The surface that this minibinder covered on peptide deformylase, the enzyme that removes the formyl group from newly made proteins, was a pocket lined by strands, loops and a helix, together with acidic patches around its rim and part of the target's N-terminal region.

Target sequence: MLGSKGRRSGGPAGNASGDPWRERSRTAIRRESEAVMMAVPIRLYGDPVLRERSRQVESFDGELRALAEEMIDSMRTGEGIGLAAPQIGVRLRVIVVEADAVGEEALEPRVLVNPEIVEFSDTEVAYEEGCLSIPEVRADVVRPDEIRLRYRTLAGEPVEERAAGLYARVLQHEIDHLDGRLFIDRIGVVERSQFRKKLREIQKRSVEIAKA

Starting binder, 93 residues: MRLLELTPEEALFLLLKRYDSPEEVYRFLKDVGEGKLTFKEYKEVIQRKAPFFSFEELKSLREYIRENPLSFEEVVKKWEEAKESDFEVKLWY

Modelled complex:
Amino acid sequence: MLGSKGRRSGGPAGNASGDPWRERSRTAIRRESEAVMMAVPIRLYGDPVLRERSRQVESFDGELRALAEEMIDSMRTGEGIGLAAPQIGVRLRVIVVEADAVGEEALEPRVLVNPEIVEFSDTEVAYEEGCLSIPEVRADVVRPDEIRLRYRTLAGEPVEERAAGLYARVLQHEIDHLDGRLFIDRIGVVERSQFRKKLREIQKRSVEIAKA
Amino acid sequence: MRLLELTPEEALFLLLKRYDSPEEVYRFLKDVGEGKLTFKEYKEVIQRKAPFFSFEELKSLREYIRENPLSFEEVVKKWEEAKESDFEVKLWY
């Protein structure tokens, strides 16, 4: 007895037989990079580190490369498309973006060190965001649809590029973390109030994790 | 790790949901299908309209549109179906 209504699709092709799309989710699929509890836990809403300003990276060394690896592992364990260093407790201006989100052919995640947005488009787009640090909360966020940014690679090489689409959105989301900003800061008061109970629950979990 | 890839049909469905006008999206699809846009021009339109496609999805959707031209009536029908659907892409940033 699956449902009270009996779940029978009737149509042959198209979506006449029910919505063929409703069970697809684009949350990441872990194929060959299964993490076995090696990833650094992601800090949750309520942790003070998420509200602090991150510092510039001064040295492009083995410790920086190790940080990037930890960030990529944690991002993938959480099935995210981006992560900022404060989300694993490190107050450095480092972000990572999953290869599929870069908006051009990319074989590996991109690591951006000391990223700075130097130009925002006038045109904005609303799209739904979620954050690994704020589980079960999702909301539409209005952001510029294009940016121009500067950053350094892991090797310290300067890069300046334009980003649009998914890449631009992920970059803006992650750079906000470096300034202690969360996407819930960018939604309206009425909409944010709908999550008040959930945010308190997450904050309680965050305190309990910190005591363990 | 690779994100679960949308099929071109799923990608088209989600693109249609982003438009308020079936006439506007029909014109875009027609321009793509007739080869009037470079890949860069196509990508710029899609990325502003639907900021959730991977690069591979952008490529496969373009090919699909070119191979599967739709009449205006067909676009309107699919657009209406897309607007009524709760199918979404959920990404964790």

All structures and effects described here were computed, with each design judged at its predicted interface, and none was measured.

At the start, the binder's tail, Leu91, Trp92 and Tyr93, lay in the pocket, making backbone hydrogen bonds to the target's Arg138, Ile81 and Gly130, respectively. Every mutation below was made in the binder, on the baseline, meaning the best design up to that point.

Step 1 changed phenylalanine 55 to tyrosine and leucine 70 to glutamate, and the variant was predicted to bind far worse. Phe55 had rested against the target's Gly103, Glu104 and Glu105, while the loop residue Leu70 had no lasting target contact. The variant could not be placed reliably, so its contacts were unknown. A charge at position 70 may have disturbed the binder's own packing.

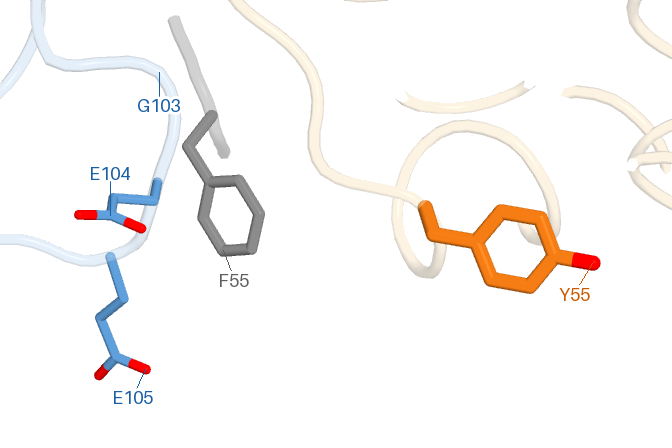
Phenylalanine 55 to tyrosine, overlaid on the earlier pose near target Gly103, Glu104 and Glu105, with the old side chain gray, the new one orange and target residues blue. Only one of the repeated predictions is pictured each time, with dashes for its possible hydrogen bonds; the text goes by what most predictions agree on, which may be fewer bonds.

Step 2 repeated both mutations and added phenylalanine 52 to methionine, again giving far worse predicted binding. The loop residue Phe52 had touched the target's Tyr127 and hydrogen-bonded through its backbone to Arg26. With no dependable pose, methionine's own effect could not be read.

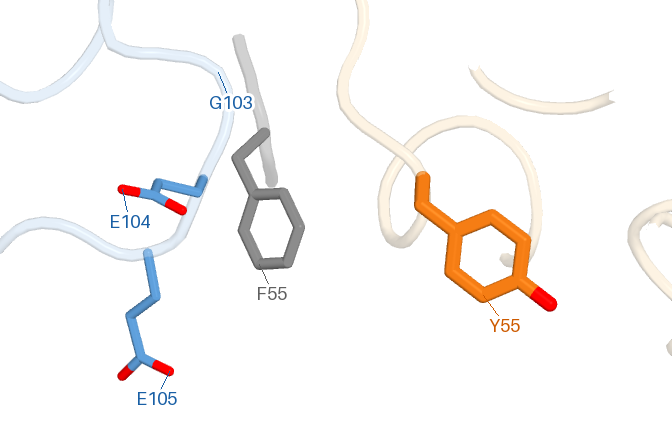
Phenylalanine 55 to tyrosine, overlaid on the earlier pose beside target Gly103, Glu104 and Glu105.

In step 3, phenylalanine 52 to methionine with lysine 78 to arginine was predicted to bind far better. Met52 kept the Tyr127 contact but lacked the bond to Arg26, and the binder's Leu3 lost touch with the target's Ala28. Position 78, in the fifth helix, made no steady contact either way. Flexible methionine may have fitted the tyrosine ring more comfortably, but the contacts did not explain the gain, and neither mutation was tested alone. This became the baseline.

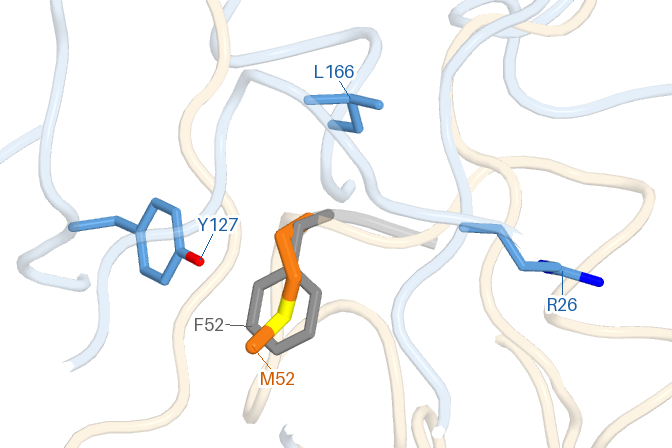
Phenylalanine 52 to methionine, with target Arg26, Tyr127 and Leu166.

Step 4 paired arginine 48 to histidine with leucine 70 to glutamate; the pair was predicted to bind far worse. From the third helix, Arg48 had formed salt bridges with the target's Asp145 and Glu146. Shorter, mostly neutral histidine would be a poor substitute, although no trustworthy pose emerged and Glu70 was also a suspect.

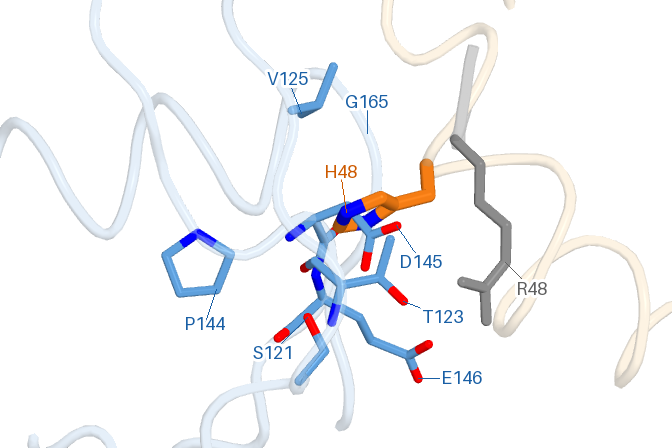
Arginine 48 to histidine, overlaid on the earlier pose near target Asp145 and Glu146.

Step 5 changed glutamate 5 to tyrosine, phenylalanine 55 to histidine and lysine 90 to isoleucine. The result was predicted to bind far worse. Glu5 had only grazed the target's Arg26 and Ile29, Phe55 had covered the Gly103 loop, and Lys90 had lain along Arg138. Placement became uncertain, leaving open whether a smaller, polar ring at 55, a branched residue at 90 or the new tyrosine mattered most.

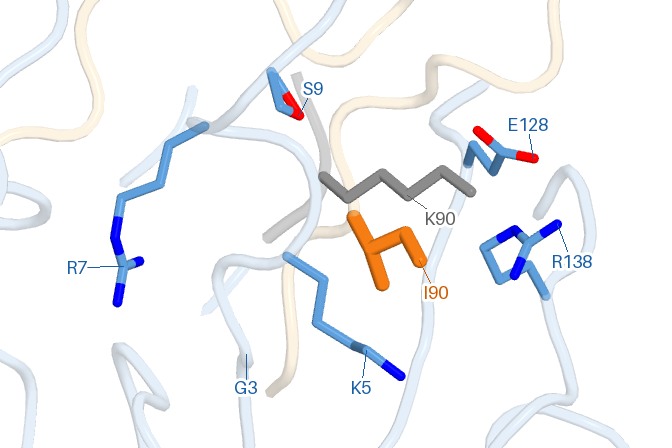
Lysine 90 to isoleucine, with target Glu128 and Arg138.

Glutamate 56 to threonine and leucine 70 to glutamate, in step 6, were predicted to make binding far worse. Neither original residue had held a steady target contact, and the variant had no reliable placement. Every variant carrying Glu70 had now fared this way, suggesting an indirect effect through the fold, though it was never isolated.

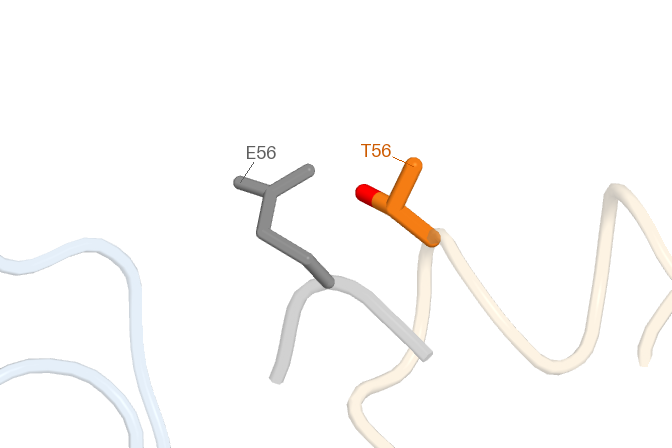
Glutamate 56 to threonine, overlaid on the earlier pose, with no target residue near enough to draw.

Step 7 combined leucine 3 to phenylalanine, glutamate 5 to aspartate and glutamate 88 to aspartate, and was predicted to bind far worse. Leu3 had nestled against the target's Ile81 and Asp100, with a backbone hydrogen bond to the latter, so a bulkier ring may have crowded that spot. Glu5 had been marginal, and Glu88 had sat near the like-charged target Glu128, a mismatch aspartate would not remove. The pose was too uncertain to check these ideas.

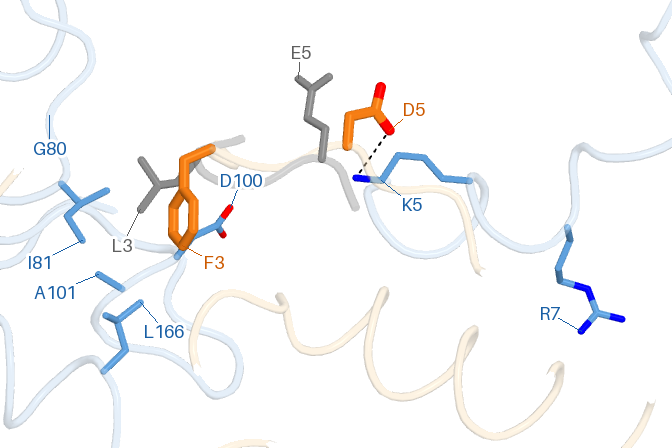
Leucine 3 to phenylalanine and glutamate 5 to aspartate, near target Ile81, Asp100 and Leu166.

With leucine 4 to lysine and tyrosine 93 to phenylalanine, step 8 was predicted to bind far worse. Position 4 traded a glancing contact with the target's Asp100 for equally faint ones with Arg8 and Ser9. Phe93 kept the backbone bond to Gly130 and contacts with Glu129, Arg169, Val170 and His173, but left Ile81 for Tyr127 and Leu166. Elsewhere, the binder's Arg18 lost its hydrogen bond to the target's Ala126 backbone, and Pro51 left Val125. The tyrosine hydroxyl may have helped seat the ring in this partly polar pocket, though Lys4 could also have been responsible.

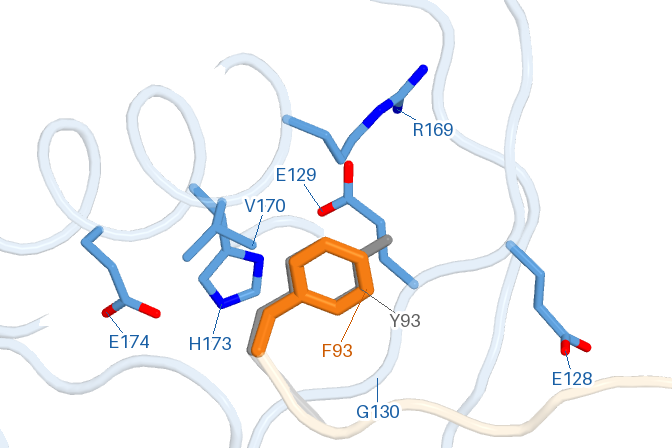
Tyrosine 93 to phenylalanine, among target Glu129, Gly130, Arg169, Val170 and His173.

Step 9, glutamate 9 to methionine plus phenylalanine 87 to aspartate, was predicted to bind far worse. Glu9 had leaned on the target's Trp21, which Phe87 had brushed. A small charged residue would be a poor partner for that ring, but no credible pose was available to show it.

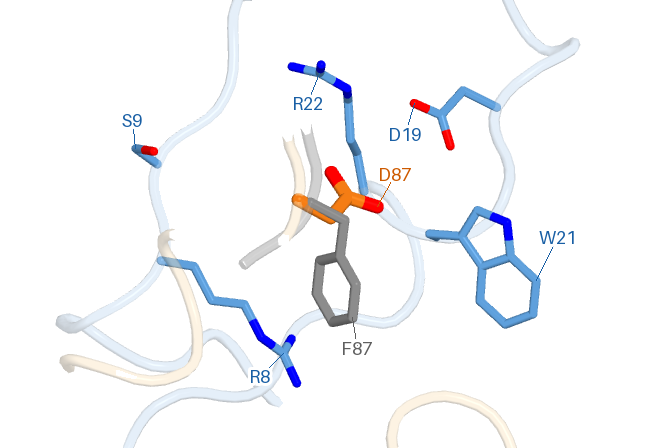
Phenylalanine 87 to aspartate, overlaid on the earlier pose near target Asp19, Trp21 and Arg22.

Step 10 changed lysine 40 to glutamate, phenylalanine 55 to tyrosine and leucine 58 to isoleucine, a combination predicted to bind better. The pose shifted, yet Tyr55 met the same target Gly103, Glu104 and Glu105, while helical positions 40 and 58 remained without steady contacts. A hydroxyl could suit that acidic loop, but the contacts did not establish a cause. Tyr55 was at least tolerated here, which cast further suspicion on Glu70 in steps 1 and 2. All three mutations entered the baseline.

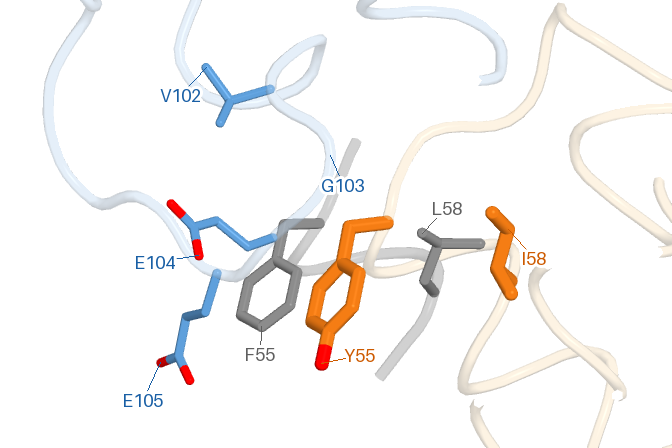
Phenylalanine 55 to tyrosine and leucine 58 to isoleucine, beside target Val102 through Glu105.

In step 11, tyrosine 55 to isoleucine with phenylalanine 87 to asparagine was predicted to bind far worse. The pair removed the ring covering the target's Gly103 loop and the ring now resting on Trp21. Either loss of flat contact surface might explain why no convincing pose remained.

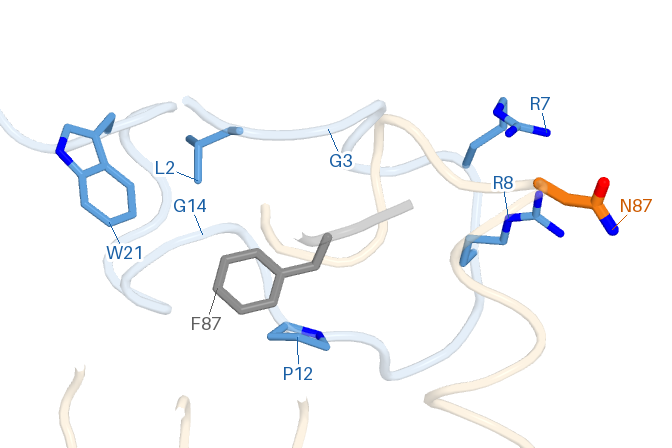
Phenylalanine 87 to asparagine, overlaid on the earlier pose near target Pro12 and Trp21.

Step 12 changed leucine 4 to methionine, phenylalanine 13 to methionine and phenylalanine 53 to tryptophan; predicted binding was far worse. Phe13 had sat against the target's Pro12, while Leu4 had skimmed Asp100 and Leu166, and Phe53 had skimmed Leu166. Losing the ring on proline or overfilling position 53 were plausible causes, but the binder could not be located with confidence.

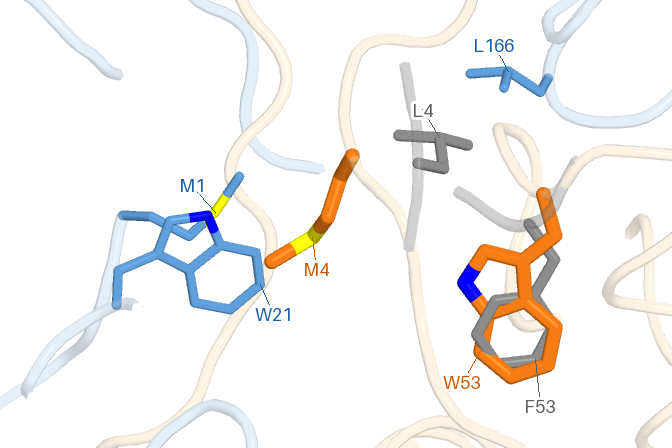
Leucine 4 to methionine and phenylalanine 53 to tryptophan, overlaid on the earlier pose near target Trp21 and Leu166.

Step 13 returned methionine 52 to phenylalanine and changed lysine 90 to glutamate, and was predicted to bind worse. Phe52 kept Tyr127 and regained the bond to the target's Arg26. Glu90 still touched Arg138 but formed no salt bridge, and it put another negative charge near the target's Glu128. In the shifted pose, the binder's Trp92 gained Arg138, while Tyr93 gained a backbone bond to Leu132 and lost Leu166. As in step 3, the design with Met52 fared better despite lacking the Arg26 bond, although Glu90 confounded the comparison.

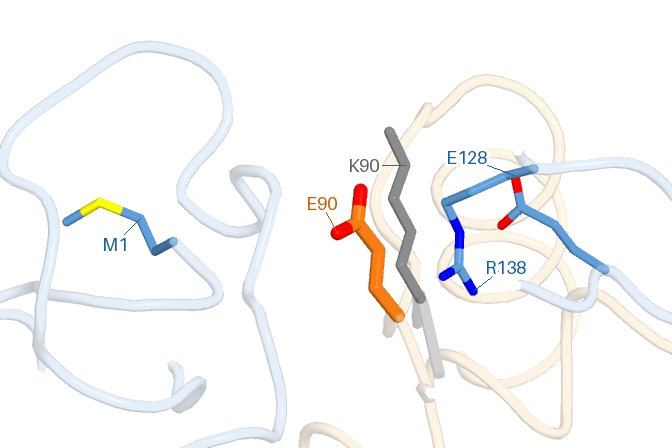
Lysine 90 to glutamate, with target Glu128 and Arg138.

Step 14 brought glutamate 10 to methionine, arginine 18 to glutamine and proline 51 to arginine, together predicted to bind far worse. Met10 gained contacts with the target's Trp21 and Arg24, and Arg51 kept proline's partners, Val125, Tyr127 and Gly165, adding a hydrogen bond to the Gly165 backbone. Gln18, however, lost arginine's hold on Ala126 and Tyr127. The pose moved, and the binder's Tyr93 left Ile81 and Leu166. Losing arginine's reach or proline's rigidity may have outweighed the additions.

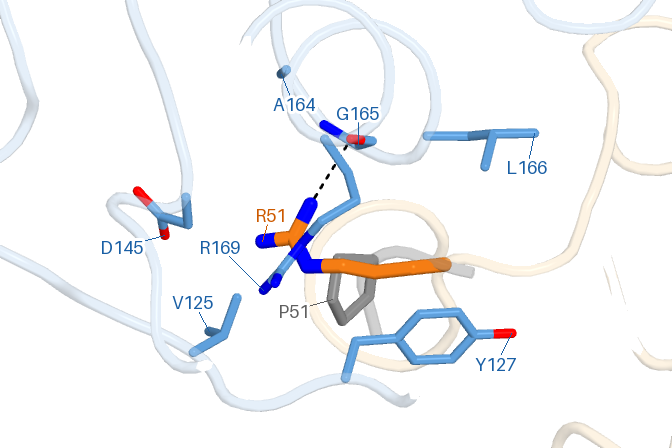
Proline 51 to arginine, with target Val125, Tyr127 and Gly165.

Proline 51 to leucine and tryptophan 92 to tyrosine, in step 15, were predicted to bind far worse. Leu51 kept the target's Tyr127 and Gly165 but swapped Val125 for Arg169. The smaller Tyr92 retained the backbone bond to Ile81 and contacts with Gly130 through Leu132, yet no longer reached Pro135. As the pose shifted, the binder's Arg18 lost its Ala126 bond and Gln47 left the target's Ala164, possibly because the loop had loosened without proline.

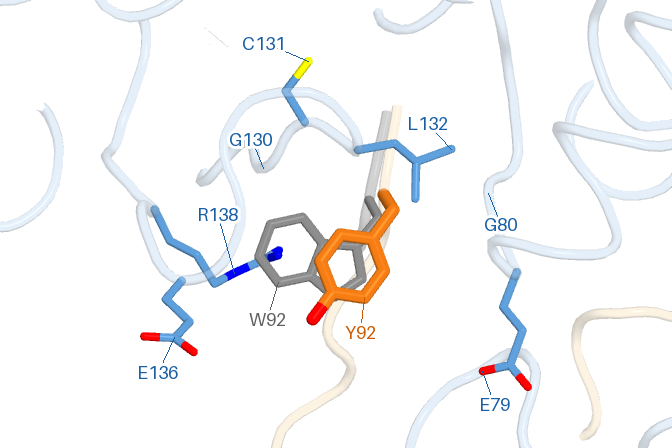
Tryptophan 92 to tyrosine, with target Gly130, Cys131 and Leu132.

The best design overall came from step 10, carrying Glu40, Met52, Tyr55, Ile58 and Arg78. It was predicted to bind far better than the start, with a confidently modelled interface.

Final binder: MRLLELTPEEALFLLLKRYDSPEEVYRFLKDVGEGKLTFEEYKEVIQRKAPMFSYEEIKSLREYIRENPLSFEEVVKRWEEAKESDFEVKLWY

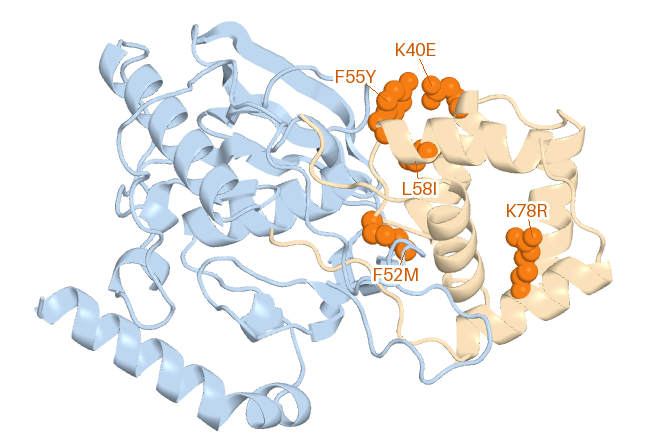
The whole final complex, with the target pale blue, the binder pale orange and side chains differing from the start as orange spheres.

For this target, the predictions favored a tail held in the pocket by backbone hydrogen bonds, with leucine at 91, a large tryptophan at 92 reaching the target's Pro135, and tyrosine at 93 beside Arg169 and His173. Around the rim they favored arginine at binder position 18 for the target's Ala126 backbone, arginine at 48 for Asp145 and Glu146, and rigid proline at 51 with flexible methionine at 52 against Tyr127. Leucine at 3 suited the target's Ile81, and aromatic rings at 13, 55 and 87 suited Pro12, the Gly103 loop and Trp21, respectively.

The predictions disfavored glutamate at binder position 70, small polar residues at 87, histidine or isoleucine at 55, and replacing Pro51 or Lys90. Since mutations always came in groups, each of these preferences was an inference, and added contacts did not reliably mean better predicted binding.